# Reshaping a nanobody against ribosome-binding factor A

The site on bacterial ribosome-binding factor A poses a mixed chemical problem. A binder must cover strands bearing charged and aromatic side chains while also fitting the nonpolar patches of neighboring helices, without burying polar groups that have no partner. Here a nanobody is altered one trial at a time, and each variant is compared with the best design so far. All structures and binding effects are computed estimates that no experiment has tested.

Target sequence: MPSRRLFRVSESIRSVLARLVTRERTLEGKLITITGVEVSPDLRHAQVYVTHLDGSSPDADIIHTLNMLKEEWQGELNKTLHIKYTPRLHFHVDEAQRRGDRILQIMTEIEPPPSP

Starting nanobody: QVQLVESGGGSVQAGGSLRLSCAASGNTLSINTVGWFRQGPGKEREGVASIRVMFGNTYYTDSVKGRFTISQDNAKNTIYLQMNSLKPEDTAMYFCAGEVWTYDEYGEPSKLIYWGRGTQVTVSS

Here is the predicted structure of the unmutated complex.
Amino acid sequence: MPSRRLFRVSESIRSVLARLVTRERTLEGKLITITGVEVSPDLRHAQVYVTHLDGSSPDADIIHTLNMLKEEWQGELNKTLHIKYTPRLHFHVDEAQRRGDRILQIMTEIEPPPSP
Amino acid sequence: QVQLVESGGGSVQAGGSLRLSCAASGNTLSINTVGWFRQGPGKEREGVASIRVMFGNTYYTDSVKGRFTISQDNAKNTIYLQMNSLKPEDTAMYFCAGEVWTYDEYGEPSKLIYWGRGTQVTVSS
């Protein structure tokens, strides 16, 4: 389970990214929200979950745009957070926010171990 | 590696309550999501509830909303499922599962799921 340090780092990353989203011209009109950040225990990776309310944009287009911003945003995190490692960002559309039970469906889509 | 052990199962009359526990050990800092699943007689395994342990966001399948509550105690590395107003249809083997992000040599993420062995819940009329 996450430590207090991991919670603080995750929220700091979410807060910085949320501000960057509001200033980003290429995301205007997409209504992007950073819903959460899960940072790895070694602080080298951050899983970033987003929602978008523009129903006409495919998830893949949103993820592509975010990936084009990735290096710039990693640089902003490095400047702002002063941590030893700037985490590598991995972007996902948060399907649980879109379809209530999707997280449970994703976990059930992975083959469970065989029953005894 | 992560190990998950469920407890708190048993038999109860309809309308009763039970509290399930999912105790995690091993590399517990890596767990990002914990879910409860159940498999009733002659049925496929289905999701019941989940919690994203970093944000505290919870989700419930429709048939348990308002009756079941998932919660976490990070100090004890334990996730709870409080089950109230139990019905015979809730009879099942209940499993907890933990989701962990892993990374290959190129830094690309993938998910790994750890399953507990399950605890039986039986609700009689």

Numbering is sequential along each chain and follows no antibody scheme. Every change is in the nanobody.

## Trial 1: M54F and Y106D

M54, in CDR2, lies against target P2, L6, F7, S10 and E38. Y106, in CDR3, hydrogen-bonds through its backbone to target R88. Following M54F and Y106D, predicted binding is enhanced, and both are carried forward.

F54 trades target F7 for V39, D106 keeps the backbone bond, and nanobody R52 loses its contacts with target E38 and Y49. A rigid ring may fill this largely nonpolar site better, and aspartate may suit the nearby arginine, but their effects cannot be separated.

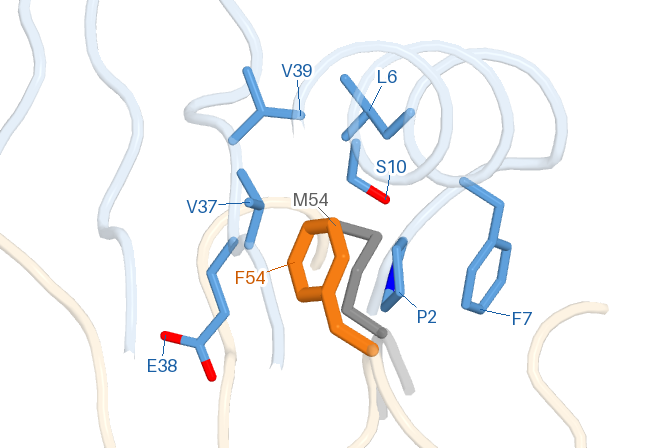
M54F beside target P2, L6, F7, S10, E38 and V39, with the old side chain gray, the new one orange and target residues blue. The close-ups each come from a single predicted structure, whose polar contacts are dashed; the text follows the consensus of the predictions, so the two can differ.

## Trial 2: N32S

N32, in CDR1, rests against target E38. Judged against the best design so far, N32S confers improved predicted binding and is kept.

S32 hydrogen-bonds to E38, probably because its short hydroxyl is well placed for the carboxylate. Nanobody Y59 and E99 also gain contacts along the target's C-terminal helix, so the benefit may not be purely local.

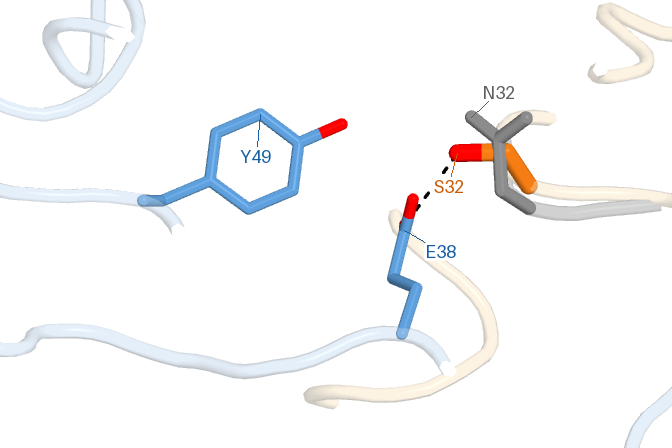
N32S with target E38 and Y49.

## Trial 3: L29S

L29, in CDR1, touches target P2, L6 and P41. L29S yields a binder expected to grip just as firmly, and it is not adopted.

S29 keeps P41 and hydrogen-bonds to the backbone of target M1. The polar bond may offset the lost nonpolar contact.

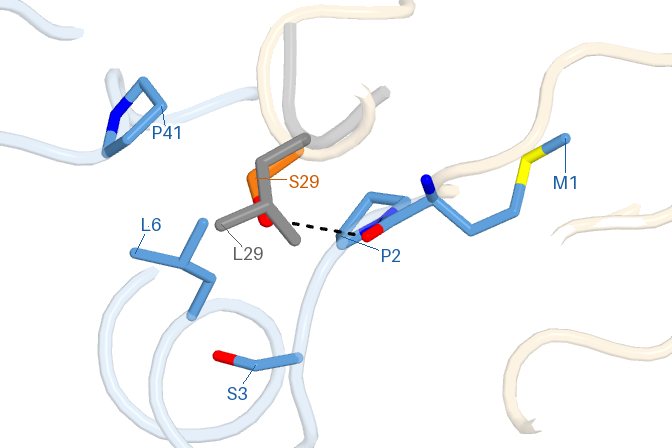
L29S with target M1, P2, L6 and P41.

## Trial 4: A97I, P109Y and I113M

In CDR3, A97 grazes target M107, P109 lies against target H90, and I113 meets target M107 and I110. Following these changes, predicted binding is reduced, and the variant is dropped.

I97 makes no lasting contact, Y109 spreads over target Q47, H90 and H92, and M113 keeps only I110. Nanobody F37 and S50 lose target L104. Added bulk or the loss of proline's rigidity may reseat the loop, though no one change can be blamed.

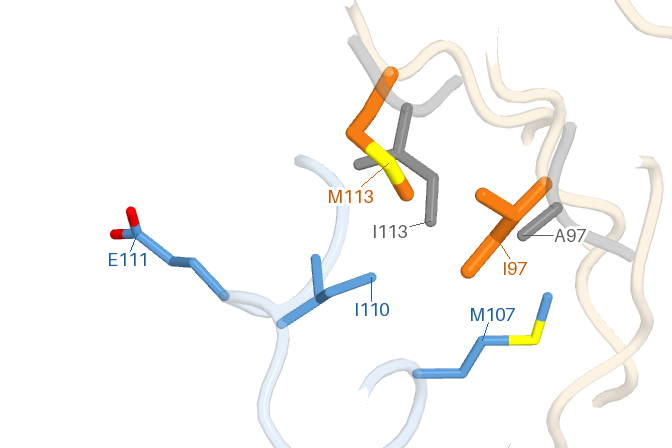
I113M and A97I with target M107, I110 and E111.

## Trial 5: E99Q

E99, in CDR3, lies along target M107 and I110. Against the best design so far, E99Q confers no change in predicted binding, so E99 stays.

Q99 only brushes M107. Neither the negative charge nor close contact here seems essential.

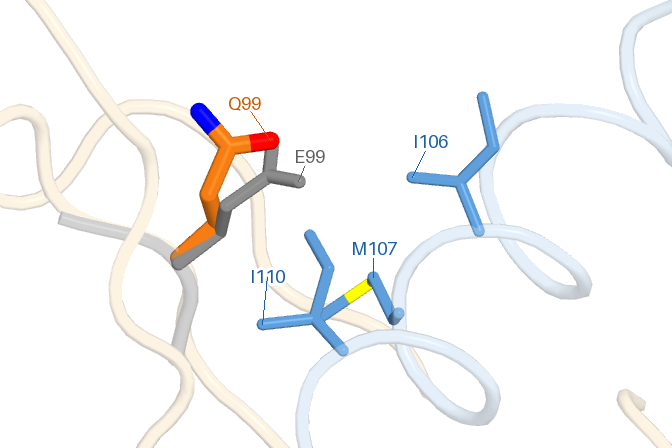
E99Q with target I106, M107 and I110.

## Trial 6: W101E and Y103L

These CDR3 residues face the target's strands. W101 hydrogen-bonds to target E38 and lies against Q47 and H92, while Y103 touches target H45 and hydrogen-bonds to Q47. W101E with Y103L yields a binder expected to grip far less firmly, and it is discarded.

The variant cannot be placed reliably on the target, so its contacts are unknown. Removing both aromatic side chains and bringing a negative charge near E38 are plausible causes.

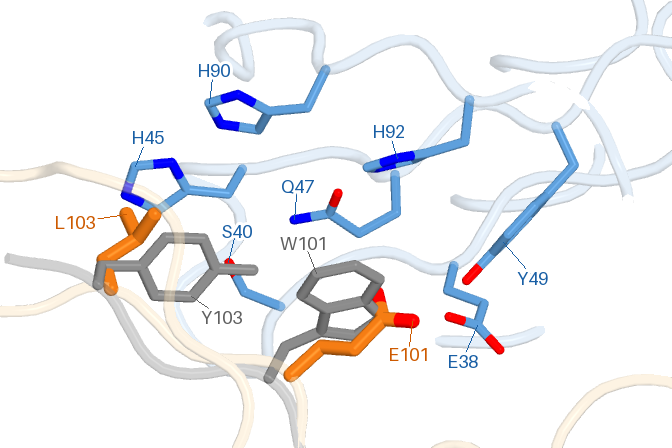
W101E and Y103L, laid onto the earlier design's pose, with target E38, H45, Q47, Y49 and H92.

## Trial 7: I31M and R52M

I31, in CDR1, grazes target M1. R52, in CDR2, now forms a salt bridge with target D94 and touches A96 and I103. Following I31M and R52M, modeled binding is reduced, and neither is kept.

M31 stays marginal, and M52 only skims I103. Methionine cannot replace arginine's charge, so the lost salt bridge is the likelier cause, though it is not tested alone.

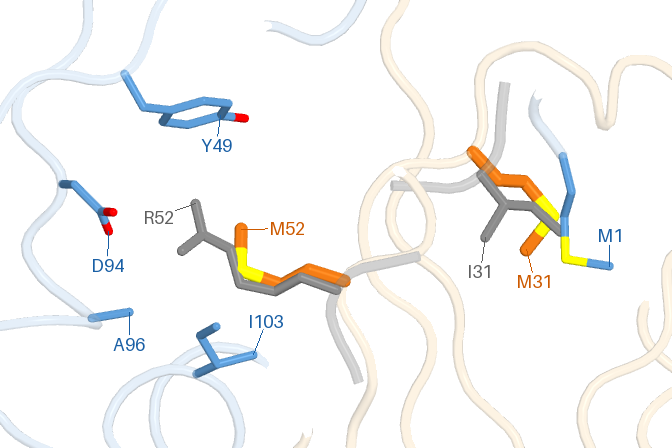
R52M and I31M with target M1, D94, A96 and I103.

## Trial 8: S30T, F55M and E99R

S30, in CDR1, grazes target P41. F55, in CDR2, covers target G36, V37, E38 and Y49, and E99 meets target M107 and I110. Relative to the best design so far, S30T, F55M and E99R leave predicted binding about the same and are set aside.

T30 sits closer against P41, M55 gives up V37, and R99 moves to target I106. Nanobody S32 loses its bond to E38. These positions may be tolerant, or gains and losses may cancel.

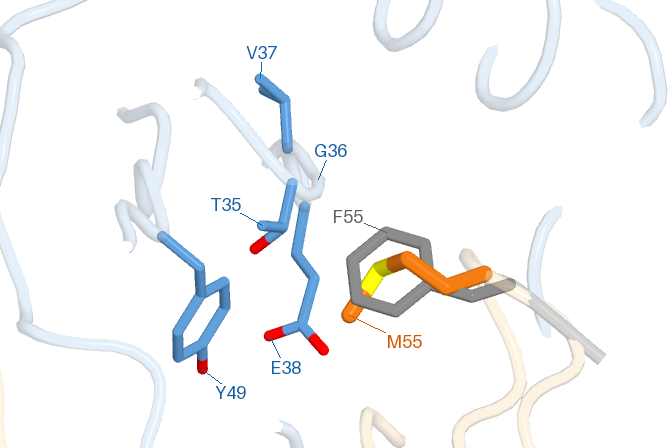
F55M with target G36, V37, E38 and Y49.

## Trial 9: F54L

F54 sits among target P2, L6, S10, E38 and V39. F54L yields a binder predicted to grip less firmly, so F54 stays.

L54 keeps P2 and E38 and picks up target F7, but loses L6, S10 and V39. Nonpolar character alone seems insufficient, as leucine lacks the ring's reach and flat face.

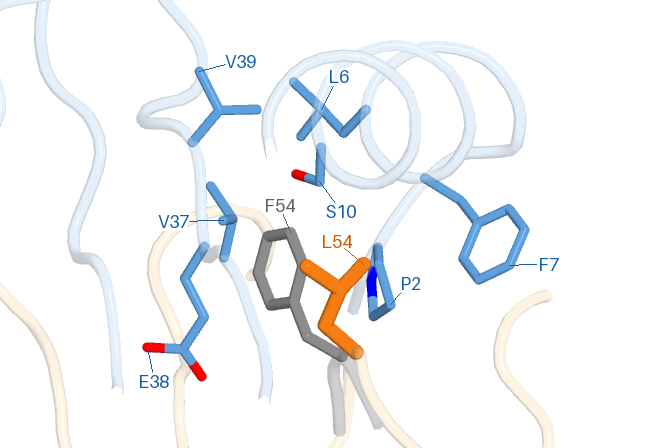
F54L with target P2, L6, F7, S10, E38 and V39.

## Trial 10: T28V, F55M and N57D

T28, in CDR1, shares a backbone hydrogen bond with target M1. In CDR2, F55 covers target G36, V37, E38 and Y49, and N57 grazes target A96. Following T28V, F55M and N57D, predicted binding is enhanced, and all three join the best design so far.

V28 keeps the backbone bond, M55 again gives up V37, and D57 lightly touches target A96 and Q97. These contacts do not explain the gain, and no change can be credited individually.

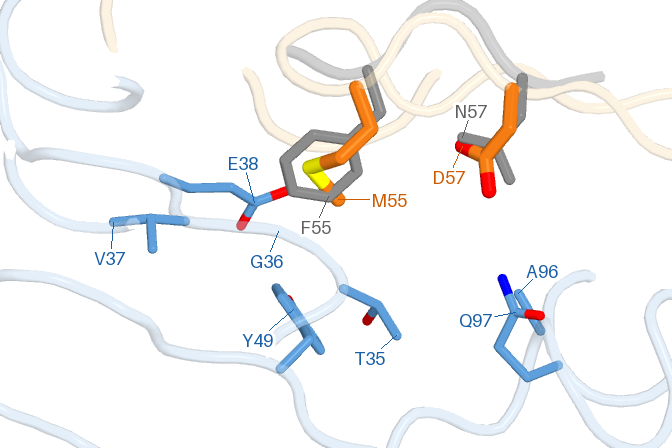
F55M and N57D with target G36, V37, E38, Y49, A96 and Q97.

## Trial 11: R52T, Y103K and L112M

R52 pairs with target D94 and touches I103, Y103 engages target H45 and Q47, and L112, in CDR3, grazes target I110. Judged against the best design so far, R52T, Y103K and L112M confer greatly diminished predicted binding and are dropped.

The nanobody shifts on the target. T52 and M112 make no stable contact, K103 forms a salt bridge with target D42, and nanobody K111 comes near the like charge of target R102. The new ion pair apparently cannot make up for what is lost.

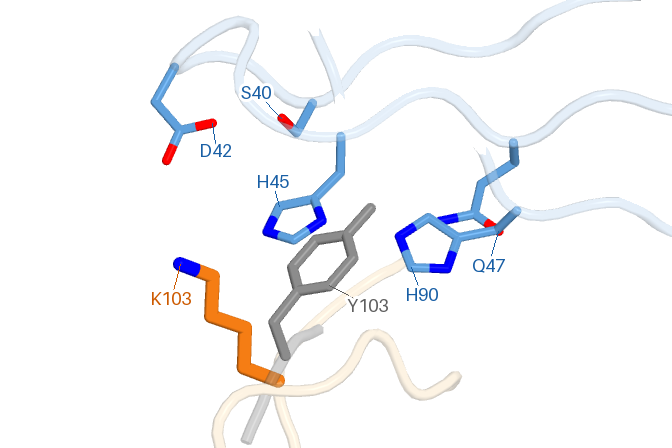
Y103K with target D42, H45 and Q47.

## Trial 12: F54I, Y59R and K111T

F54 fills its site beside target L6 and V39. Y59, in CDR2, lies over target G100, D101 and L104, and K111, in CDR3, touches target I110. F54I, Y59R and K111T yield a binder expected to grip less firmly, and none is kept.

I54 reaches only target P2 and E38. R59 keeps G100 and hydrogen-bonds to the backbone of target A96, while T111 loses contact. A poorer fit at 54 would agree with the leucine result, but the other changes may contribute.

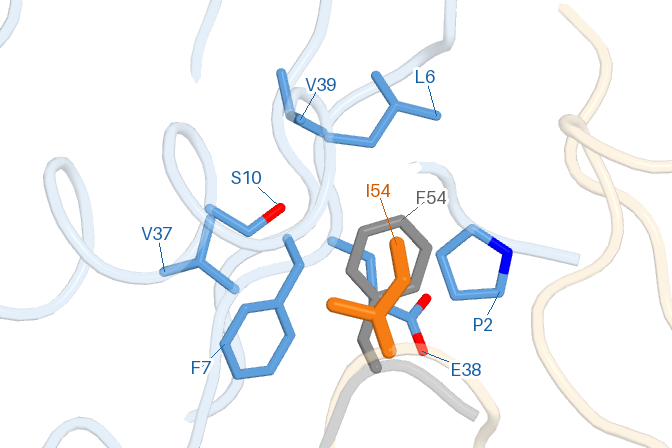
F54I with target P2, L6, S10, E38 and V39.

## Trial 13: S32N and Y103F

S32 hydrogen-bonds to target E38, and Y103 hydrogen-bonds to target Q47 while touching H45. Following S32N and Y103F, predicted binding is essentially unaltered, and the pair is not adopted.

Both bonds disappear, but N32 still touches E38 and F103 still meets H45. The ring at 103 may matter more than its hydroxyl. Serine's earlier advantage at 32 seems to depend on the surrounding sequence.

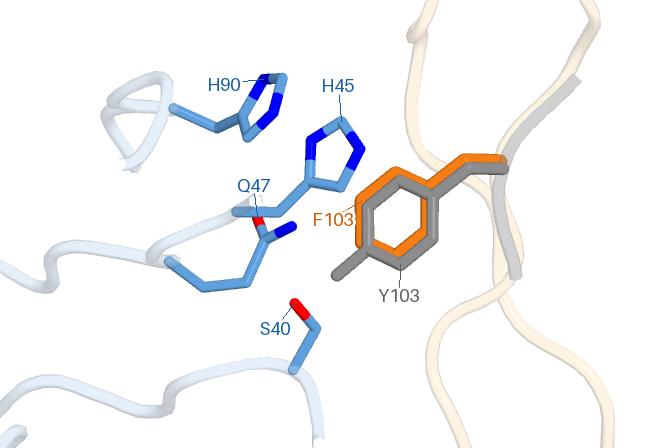
Y103F with target H45 and Q47.

## Trial 14: V28T and I113A

V28 bonds through its backbone to target M1, and I113 touches target M107, I110 and E111. Against the best design so far, V28T and I113A confer no appreciable change in modeled binding and are set aside.

T28 keeps the bond, which needs no particular side chain. A113 retains only I110, suggesting that bulk at this end of the helix adds little.

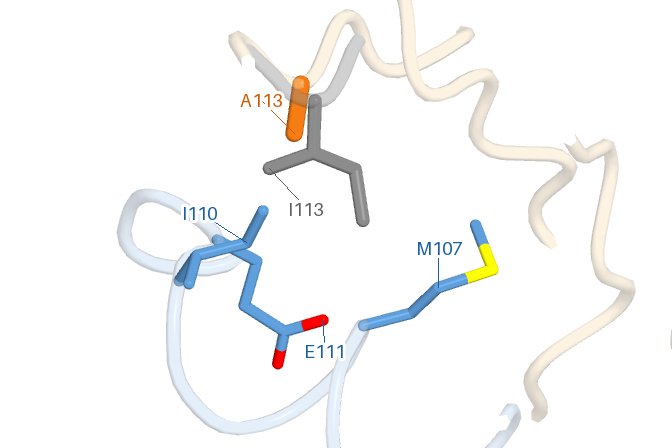
I113A with target M107, I110 and E111.

## Trial 15: E99L

E99 rests against target M107 and I110. E99L yields a binder predicted to grip just as firmly, so E99 remains.

L99 touches only M107. A nonpolar side chain brings no evident benefit, which fits the tolerance seen with glutamine and arginine.

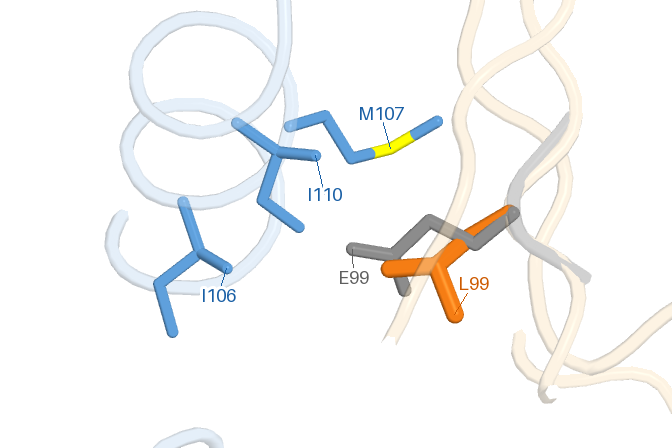
E99L with target I106, M107 and I110.

## Trial 16: F54E and K111W

F54 contacts target P2, L6, S10, E38 and V39, while K111 touches target I110. Following F54E and K111W, predicted binding is sharply reduced, and the variant is discarded.

No dependable binding arrangement emerges. A carboxylate among nonpolar residues and beside E38 would likely be costly, although the bulky W111 may share the blame.

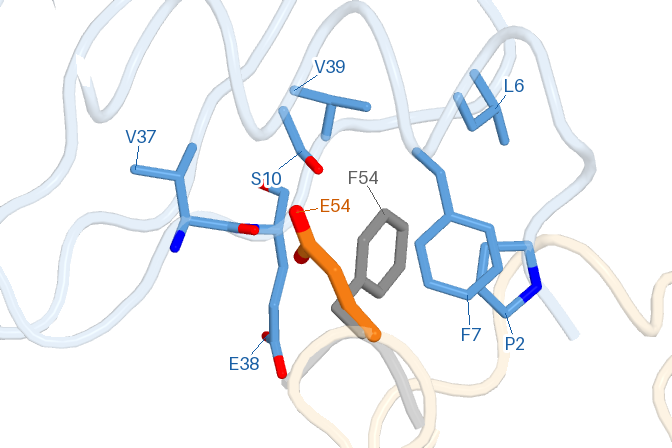
F54E, laid onto the earlier design's pose, with target P2, L6, S10, E38 and V39.

## Trial 17: W101S

W101 hydrogen-bonds to target E38 and lies against Q47 and H92. Judged against the best design so far, W101S confers diminished predicted binding, so W101 stays.

S101 makes no persistent contact. Nanobody S32 also loses its bond to E38, and E99 leaves target M107 and I110. This single change suggests that the indole both covers the strands and steadies neighboring contacts.

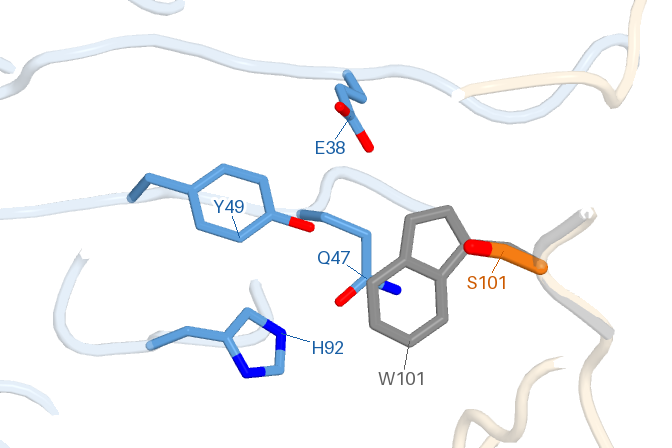
W101S with target E38, Q47, Y49 and H92.

## Trial 18: S32N and I113M

S32 hydrogen-bonds to target E38, and I113 meets target M107, I110 and E111. S32N with I113M yields a binder expected to grip about as firmly, and it is not adopted.

N32 touches E38 without the bond, and M113 keeps M107 and I110. Methionine appears tolerated here, which points tentatively to A97I or P109Y as the cause of the decline in trial 4.

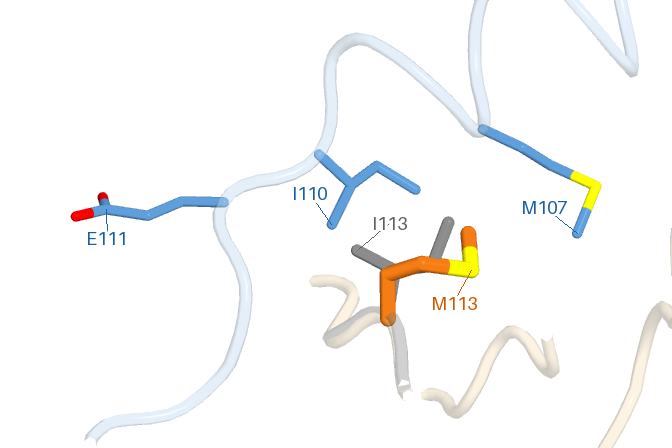
I113M with target M107, I110 and E111.

## The resulting design

The best design overall comes from trial 10 and carries T28V, N32S, M54F, F55M, N57D and Y106D. Its interface is modeled with confidence, and it is predicted to bind far better than the starting nanobody.

Final sequence: QVQLVESGGGSVQAGGSLRLSCAASGNVLSISTVGWFRQGPGKEREGVASIRVFMGDTYYTDSVKGRFTISQDNAKNTIYLQMNSLKPEDTAMYFCAGEVWTYDEDGEPSKLIYWGRGTQVTVSS

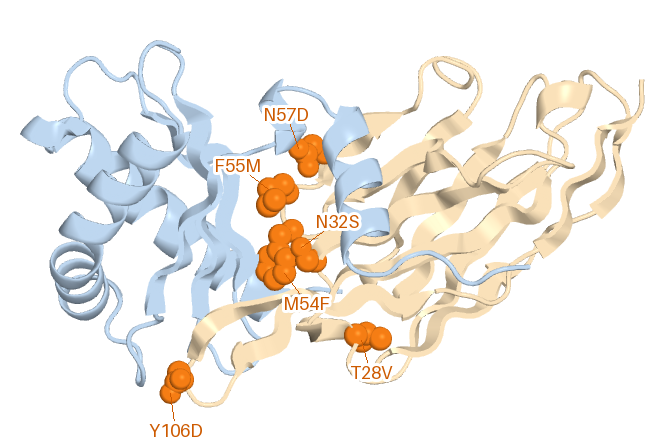
The whole final complex, with the target pale blue, the nanobody pale orange and the side chains that differ from the start as orange spheres.

## What this target wants

The predictions favor aromatic side chains at two nanobody positions, each supported by a single change. Phenylalanine at 54 fills the site bounded by target P2, L6, S10, E38 and V39. Tryptophan at 101 covers target Q47 and H92 and hydrogen-bonds to E38. Less directly, they favor arginine at 52 to pair with target D94 and an aromatic ring at 103 against target H45. Serine at 32 can bond to E38, though its advantage depends on context.

Positions 28, 29, 99 and 113 appear tolerant of the substitutions tried. Methionine at 55 and aspartate at 57 and 106 belong to improved designs, but their individual value is unknown.

The predictions argue against branched aliphatic residues at 54, a small residue at 101, and giving up the charge at 52. They also warn against glutamate at 54 or 101, close to target E38, although both were tried only alongside another change.